The target is an SCP-2 sterol transfer family protein from Candidatus Hydrogenedentes.

Target sequence (its residues carry no prefix below): MSEVKAFFDGLAGRVNADKIAGMNAVFQFNLDDEVFVVAIADNAVQVSEGAVEKPSIQLTMTSADFLDLVSGKLNGQTAFLTGKLKVKGDMTLALKLQSVFNIGG

Starting antibody Fv (heavy chain H: and light chain L:, each numbered sequentially): VH: QVQLVQSGAEVKKPGASVKVSCKASGYTFDDYLMHWVRQAPGQGLEWVGWINPASGETFYAQKFRGRVTMTRDTSISTAYMELSRLRSDDTAVYYCARPLHPYFPLLLAYWGRGTLVTVSS VL: QAVLTQPPSVSGAPGQRVTISCTGSSSNLGAGGLVHWYQQLPGTAPKLLIYGNNIRPSGVPDRFSGSKSGTSASLAITGLQAEDEADYYCQSEGNPGLAVVFGGGTQLTVL

Folding the sequences together gives this model.
């Protein structure tokens, strides 16, 4: 099991329930050869593997950079400015990434 | 060329409301947050909040929650900020501002010229 | 509570170097936090001067530079010129990361 897959397997236990109240969104993470999708609806989180047709937002980076991001070694805005993170989709979901997923702390 | 054209100066009495507009051109209005920032005479910058024009979602600074309402009309690329129950200390220049990039949405690169709102008894 | 502290004023003579500090906390300027700087000339709207701690937008002279270390950031202006006389604001994101926080501003006087 890759370290990235282990992160997503444990994700539902780390999601801040107060921050997903009323949220209906699909986050797609393209991490090297692996794709993870996090669907948030009805105050619940579902994680799956494989791309979906119309995610609310896509985030693309290497697996190594993603692990630096979630550990707090890499700031998300810095990753974007330096080209380590590519983003497509809803701009407010990009802002909510840390608070919804408790990434980096 | 990005332009943010704001409505003209307003004079209001305490207890009234004011609605300031910000008409955007030169870019796709729905792709960027719109921020509002105010500055009382001789004072620093004070962030009021933002609106996502695509969804209408808003987020307000705690100081203004309950008194500020931000809206938009996407058909005319215009954002609005309404402040109610005005007090004399709401006298300020109110700026709209757009981020540099959609995915760097708190970095305020383009600013309107400001709208002076004067609240006097 | 997210607060950014700047000195109320600084001054320098033409040609000199001045620095303007911006001090925050771990919640806004801690590891990975970013600082942006704005210049406001008298009677005008603020203008983005430095972003991402140290990046200059196109059109900003290279005598303006930014740095960040720990929970403190600094704007440096070298070769000080009369037109640099303005108010300068630092900015970070606030708590819970959806908000903008401005510093109190620094009035730069060129003597």
């Amino acid at each position: 099991m890759s370290e990235v897959k282990a992160f997503f397997d444990g994700l539902a236990g780390r999601v801040n329930a107060d921050k997903i109240a009323g949220m209906n969104a699909v986050f797609q993470f393209n991490l090297d050869d692996e794709v993870f999708v996090v669907a948030i609806a009805d105050n619940a989180v579902q994680v799956s593997e494989g791309a979906v047709e119309k995610p609310s937002i896509q985030l693309t980076m290497t697996s190594a950079d993603f692990l630096d991001l979630v550990s707090g070694k890499l700031n998300g805005q810095t990753a974007f400015l330096t080209g380590k993170l590519k983003v497509k989709g809803d701009m407010t979901l990009a802002l909510k990434l840390q608070s919804v997923f408790n990434i980096g702390g | 060329q990005v332009q943010l054209v704001q409505s003209g100066a307003e004079v209001k009495k305490p207890g009234a409301s004011v609605k300031v507009s910000c008409k955007a051109s030169g870019y796709t209005f729905d792709d960027y947050l719109m921020h509002w920032v105010r500055q009382a005479p001789g004072q620093g910058l004070e962030w009021v909040g933002w609106i996502n024009p695509a969804s209408g979602e808003t987020f307000y600074a705690q100081k203004f929650r309950g008194r500020v309402t931000m809206t938009r009309d996407t058909s005319i690329s215009t954002a609005y900020m309404e402040l109610s129950r005005l007090r004399s200390d709401d006298t300020a220049v109110y700026y709209c501002a757009r981020p540099l990039h959609p995915y760097f949405p708190l970095l305020l690169a383009y600013w309107g010229r400001g709208t002076l709102v004067t609240v006097s008894s | 509570q997210a607060v950014l502290t700047q000195p109320p004023s600084v001054s320098g003579a033409p040609g000199q170097r001045v620095t303007i500090s911006c001090t925050g906390s771990s919640s806004n300027l801690g590891a990975g936090g970013l600082v942006h700087w704005y210049q406001q000339l008298p009677g005008t709207a603020p203008k983005l001067l430095i972003y991402g701690n140290n990046i200059r937008p196109s059109g900003v002279p290279d005598r303006f530079s930014g740095s960040k270390s720990g929970t403190s950031a600094s704007l440096a202006i070298t070769g000080l010129q009369a037109e640099d006389e303005a108010d300068y604001y630092c900015q970070s994101e606030g708590n819970p990361g959806l908000a903008v926080v401005f510093g109190g501003g620094t009035q730069l006087t060129v003597l």

Every structure and binding outcome here is a computed prediction, not a measurement.

Consider asparagine in place of L:Gly32, in CDR-L1. Relative to the start, predicted affinity is raised. Glycine offers only a backbone hydrogen bond to Asn75. Asparagine keeps it, rests against Asn75 and hydrogen-bonds to the Gly72 backbone, while L:Leu98 gains contact with Lys96. An amide seems well suited to this polar patch, and the candidate becomes the working design.

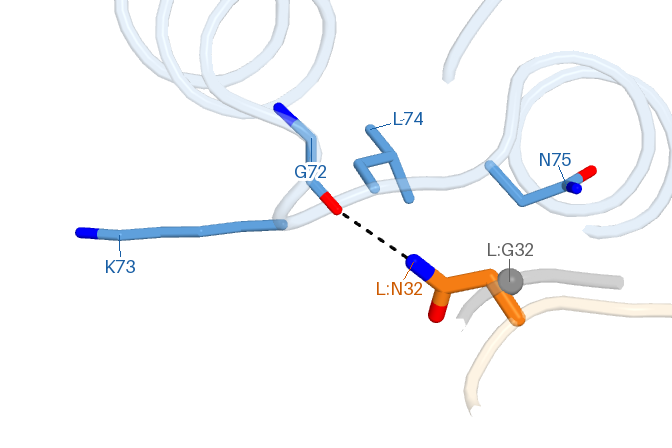
Asparagine (orange) in place of L:Gly32 (gray), with target residues Gly72 to Asn75 (blue). These views use one predicted model apiece and draw its polar contacts as dashes; the description keeps to bonds found in a majority of the models.

Serine in place of H:Trp50 (CDR-H2), with valine in place of H:Tyr103 (CDR-H3), is predicted to be strongly affinity-reducing. The tryptophan covers Thr92 and Leu95, while the tyrosine meets Phe80, Val87 and Met91 and hydrogen-bonds to the Gly89 backbone. The candidate cannot be placed reliably on the target. Lost aromatic surface is a likely cause, though neither substitution can be singled out.

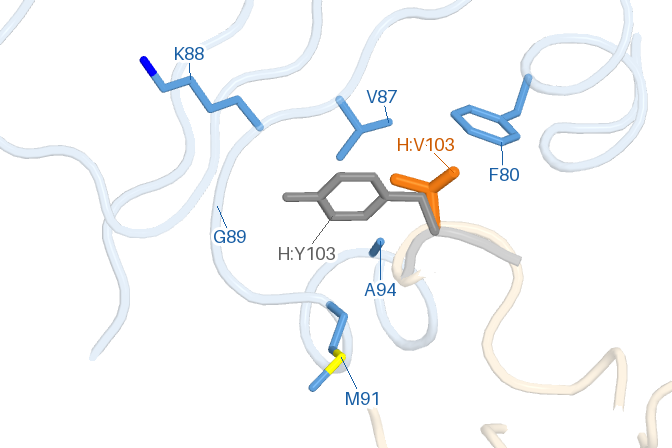
Valine in place of H:Tyr103, overlaid on the working design's pose near Phe80, Val87, Gly89 and Met91.

With aspartate in place of H:Asn52 (CDR-H2) and glycine in place of L:Asn32, the binder is expected to bind far less readily. The pair puts a charge where H:Asn52 touches Thr92 and removes the amide reaching Gly72 and Asn75. No dependable pose emerges, and either change could be responsible.

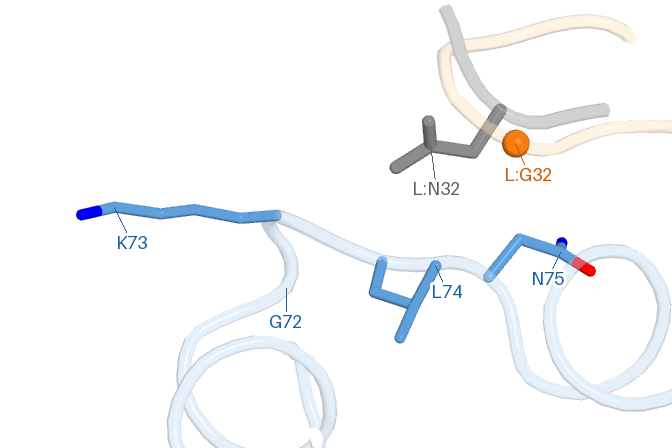
Glycine in place of L:Asn32, overlaid on the working design's pose beside Gly72 and Asn75.

Take glutamine in place of H:Glu57, in CDR-H2. Predicted affinity falls sharply. Glutamate hydrogen-bonds to Thr92 and forms a salt bridge with Lys96. Glutamine has nearly the same shape without the charge, which suggests the salt bridge matters, although the candidate's placement is too uncertain to confirm this.

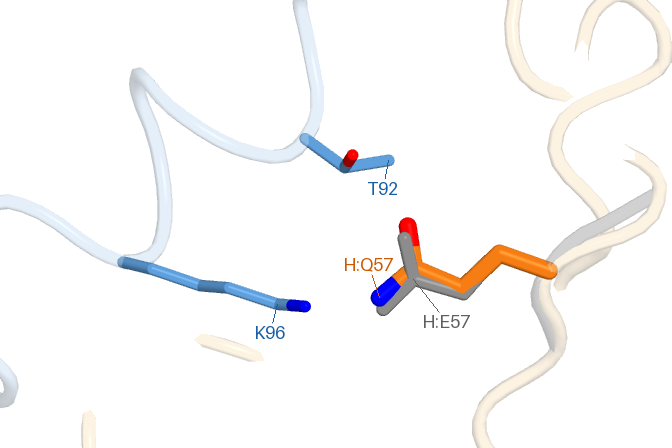
Glutamine in place of H:Glu57, superimposed on the working design's pose with Thr92 and Lys96.

Tyrosine in place of H:Glu57 is computed to be strongly affinity-reducing. Again the binding geometry is unresolved. Tyrosine, like glutamine, can hydrogen-bond but offers Lys96 no negative charge, so the same explanation fits.

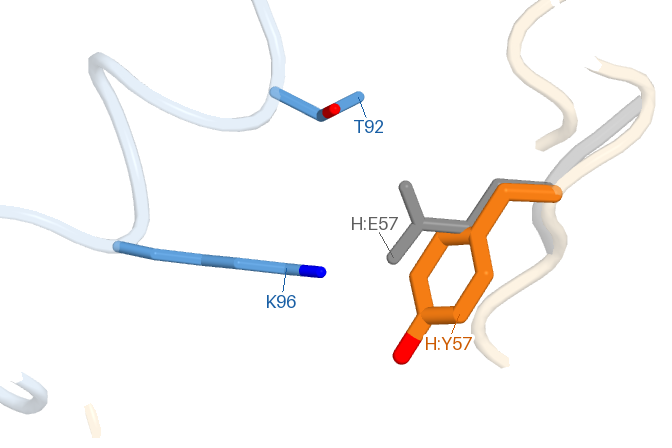
Tyrosine in place of H:Glu57, superimposed on the working design's pose with Thr92 and Lys96.

Given alanine in place of H:Pro105, in CDR-H3, the binder is predicted to bind more readily. Both residues lie against Leu95, and H:Glu57 now also packs against Thr92. Perhaps removing the proline ring lets the loop settle while a methyl group preserves the nonpolar contact. The alanine joins the working design.

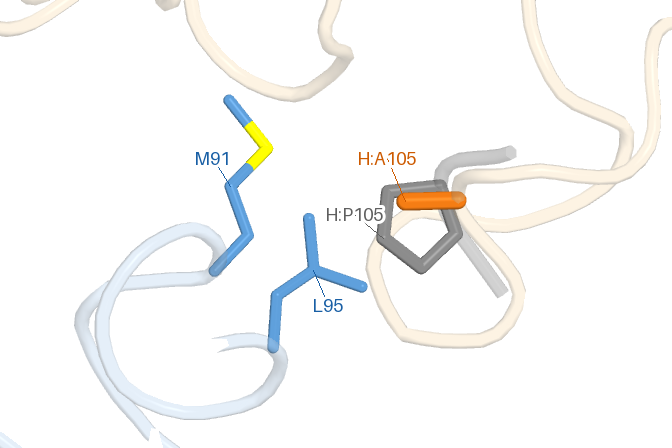
Alanine in place of H:Pro105, beside Met91 and Leu95.

Consider methionine in place of H:Asp30, in CDR-H1. Modelled affinity stays about level. Either side chain only grazes Met91, so the added hydrophobic surface probably has little to bury against. The working design keeps aspartate.

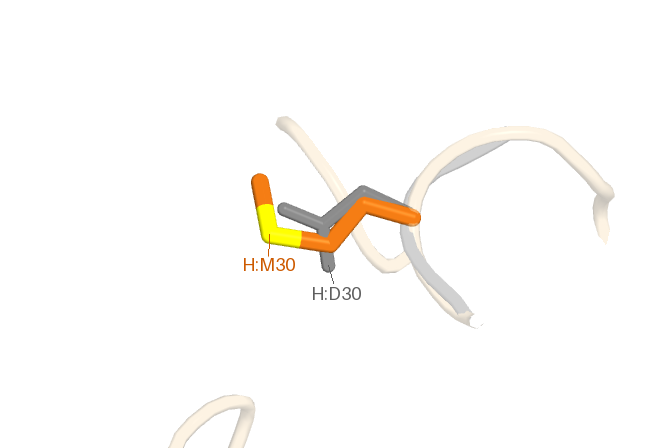
Methionine in place of H:Asp30, with no target residue near enough to draw.

For tryptophan in place of H:Tyr103 plus tyrosine in place of H:Phe104, both in CDR-H3, the prediction is strongly affinity-reducing. Tryptophan retains the packing on Phe80, Val87, Lys88, Gly89, Met91 and Ala94 and adds Asp90, but loses the Gly89 hydrogen bond. H:Tyr104 keeps Gln77 and Leu81 while losing Phe80, and H:Glu57 stops packing against Thr92. The blame cannot be divided, but extra bulk apparently does not make up for these losses.

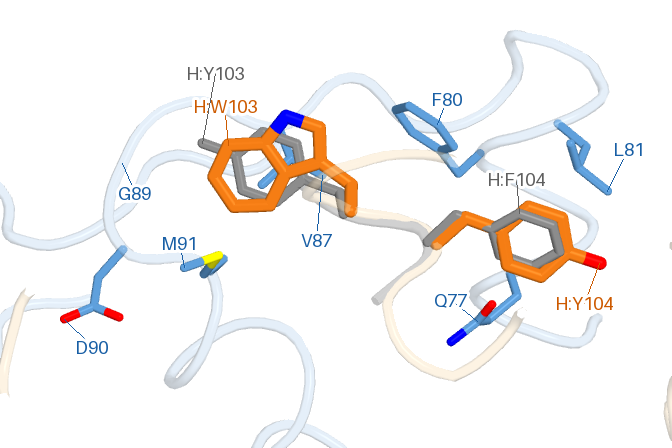
Tryptophan in place of H:Tyr103 and tyrosine in place of H:Phe104, near Gln77, Phe80, Leu81, Gly89 and Asp90.

With aspartate in place of H:Asn52 on its own, the binder is expected to bind much less readily. In the current working design, asparagine hydrogen-bonds to Thr92. Aspartate merely touches it and brings a negative charge close to Asp90. The lost bond and the repulsion are plausible causes, and this substitution may also account for the earlier result with L:Gly32.

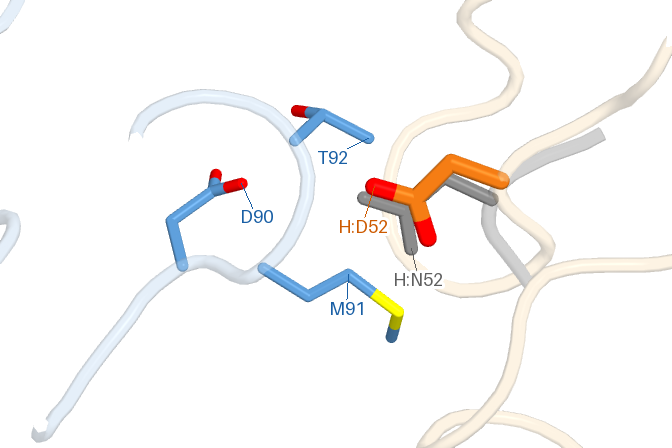
Aspartate in place of H:Asn52, near Asp90, Met91 and Thr92.

Take leucine in place of H:Pro102, in CDR-H3. Predicted affinity is greatly lowered. Both residues just brush Met91, so the contacts do not explain it. This proline may hold the loop in a shape that positions H:Tyr103.

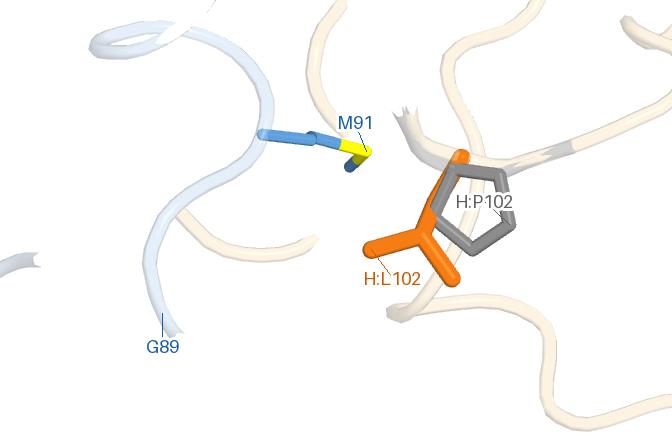
Leucine in place of H:Pro102, near Gly89 and Met91.

Isoleucine in place of H:Tyr103 is modelled as strongly affinity-reducing. It still meets Phe80 and Val87 but gives up Lys88, Gly89, Met91 and Ala94, along with the backbone hydrogen bond. Hydrophobicity alone seems insufficient without tyrosine's reach and hydroxyl.

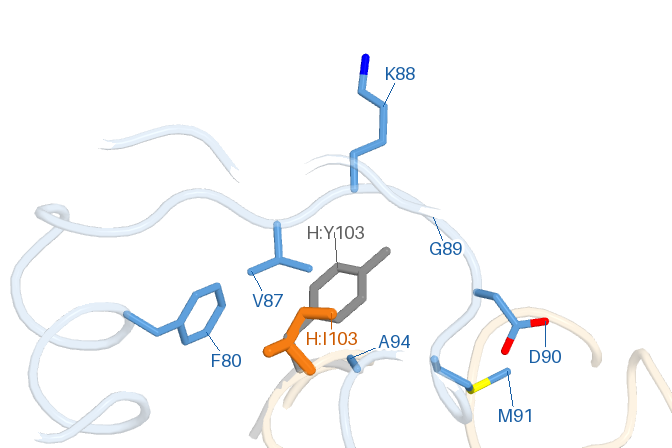
Isoleucine in place of H:Tyr103, with Phe80, Val87 to Met91, and Ala94.

With aspartate in place of H:Tyr103, the binder is predicted to bind far less readily. The side chain's contacts again shrink to Phe80 and Val87, and a contact gained between L:Tyr51 and Leu81 does not compensate. A short, charged group is probably a poor match for this largely nonpolar site.

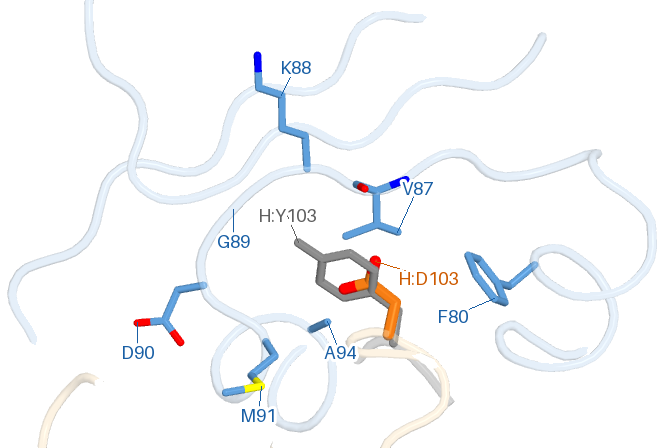
Aspartate in place of H:Tyr103, with Phe80, Val87 to Met91, and Ala94.

Consider tryptophan in place of H:Asp30. Computed affinity is essentially unchanged. Even this large ring only skims Met91, as aspartate does, which suggests a peripheral position. L:Tyr51 picks up Leu81 without evident benefit, and the substitution is not kept.

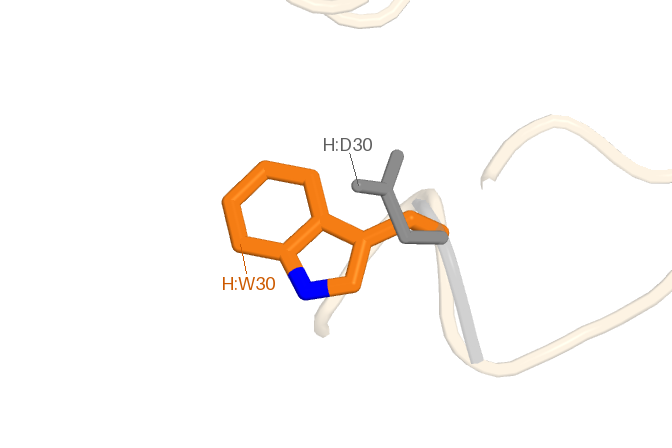
Tryptophan in place of H:Asp30, with no target residue close enough to show.

Leucine in place of H:Phe104, together with aspartate in place of L:Pro96 (CDR-L3), is predicted to be affinity-enhancing. Leucine keeps the nonpolar contact with Phe80 and Leu81 but lets go of Gln77. Where proline rests on Ser99, aspartate only lightly touches Ser99 and Lys19. H:Tyr103 also loses its packing on Lys88 and Gly89, and L:Asn32 its bond to Gly72, so the contacts do not explain the gain. A better fit for leucine or weak attraction to Lys19 is conceivable, but neither is isolated. Both substitutions enter the working design.

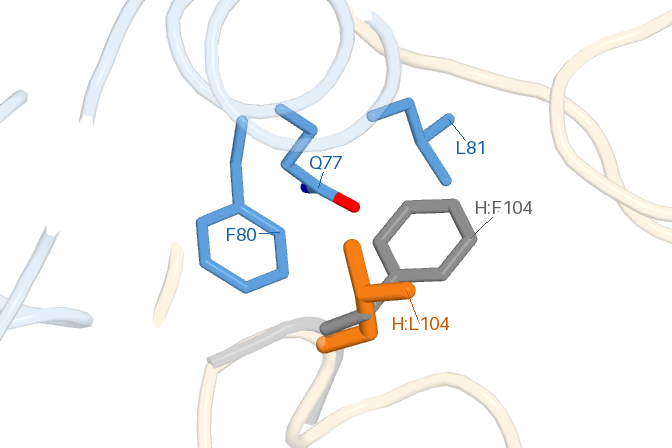
Leucine in place of H:Phe104, with Gln77, Phe80 and Leu81.

Given phenylalanine in place of H:Asp31 (CDR-H1) and leucine in place of H:Pro102's neighbour H:His101 (CDR-H3), the binder is expected to bind much less readily. Position H:31 hardly reaches Met91 either way, whereas histidine's packing against Phe80 dwindles to a glancing touch with leucine. That loss may matter, but the paired change leaves the cause open.

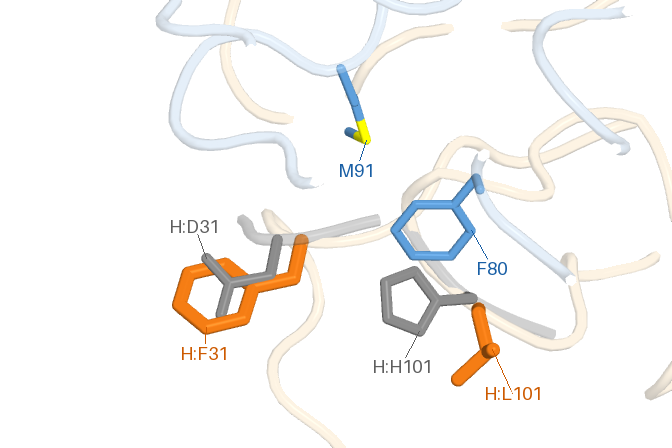
Leucine in place of H:His101 and phenylalanine in place of H:Asp31, with Phe80 and Met91.

Take serine in place of H:Tyr103. Predicted affinity drops steeply. Only Phe80 stays in contact, while Val87, Met91, Ala94 and the Gly89 hydrogen bond are lost. Serine has a hydroxyl, but presumably on too short a side chain to reach that backbone.

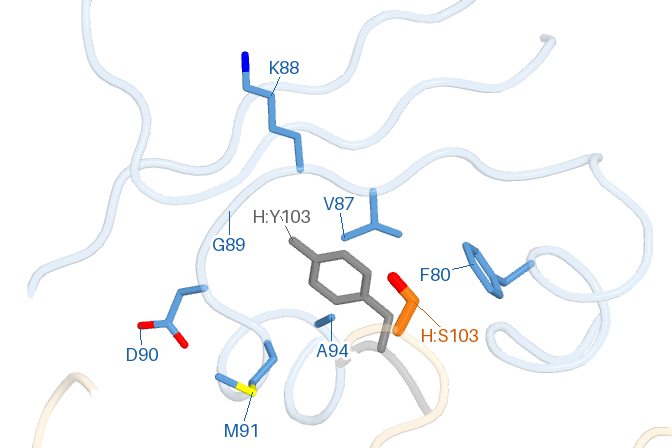
Serine in place of H:Tyr103, with Phe80, Val87 to Met91, and Ala94.

Lysine in place of H:Ala54, in CDR-H2, is modelled as roughly affinity-neutral. Neither residue makes lasting contact with the target, so the new charge probably sits in solvent. Alanine stays.

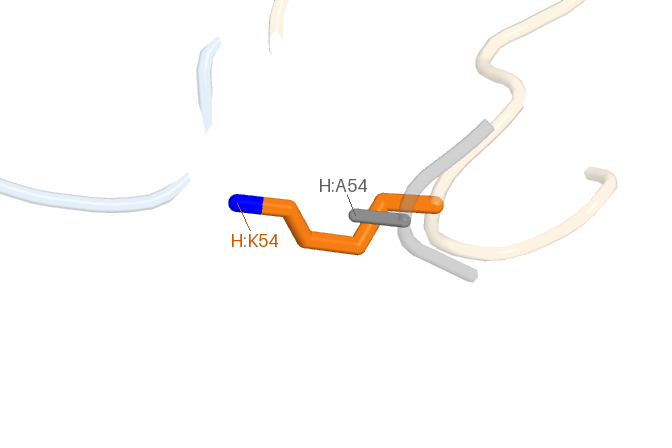
Lysine in place of H:Ala54, with no target residue within drawing range.

The best design overall carries L:Asn32, L:Asp96, H:Leu104 and H:Ala105. It is predicted to bind far better than the start, with a confidently modelled interface.

Final sequences: VH: QVQLVQSGAEVKKPGASVKVSCKASGYTFDDYLMHWVRQAPGQGLEWVGWINPASGETFYAQKFRGRVTMTRDTSISTAYMELSRLRSDDTAVYYCARPLHPYLALLLAYWGRGTLVTVSS VL: QAVLTQPPSVSGAPGQRVTISCTGSSSNLGANGLVHWYQQLPGTAPKLLIYGNNIRPSGVPDRFSGSKSGTSASLAITGLQAEDEADYYCQSEGNDGLAVVFGGGTQLTVL

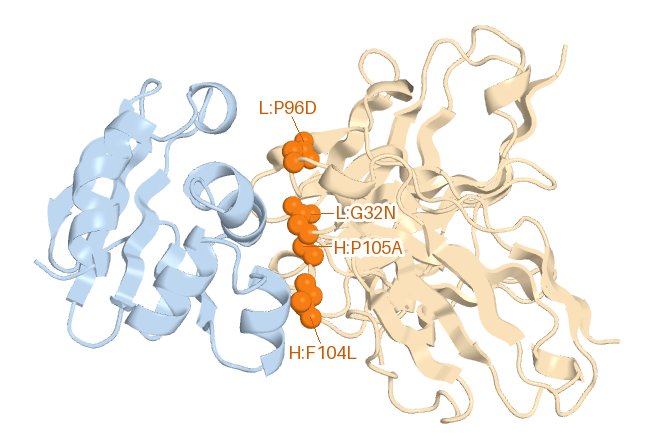
The final complex, with the target pale blue, the binder pale orange and side chains that differ from the start as orange spheres.

For this target, the predictions favor a nonpolar core with well-matched polar contacts around it. They prefer tyrosine at H:103 to every alternative tried, with its ring against Phe80, Val87, Met91 and Ala94 and a hydrogen bond to the Gly89 backbone. Around it, the best design has H:His101 on Phe80, proline at H:102, leucine at H:104 on Phe80 and Leu81 (tested only with L:Asp96), and a small alanine at H:105. That alanine shares Leu95 with H:Trp50, H:Leu106 and L:Leu98.

Among the polar positions, the predictions favor a negative charge at H:57 for Lys96 and a neutral amide at H:52 for Thr92. Asparagine is preferred to glycine at L:32, although its contacts fade in the final model. The substitutions tried at H:30 and H:54 make little difference. The changes to avoid are shortening H:Tyr103, neutralizing H:Glu57, placing an acid at H:52 beside Asp90, and exchanging H:Pro102 on the assumption that its light contact makes it dispensable.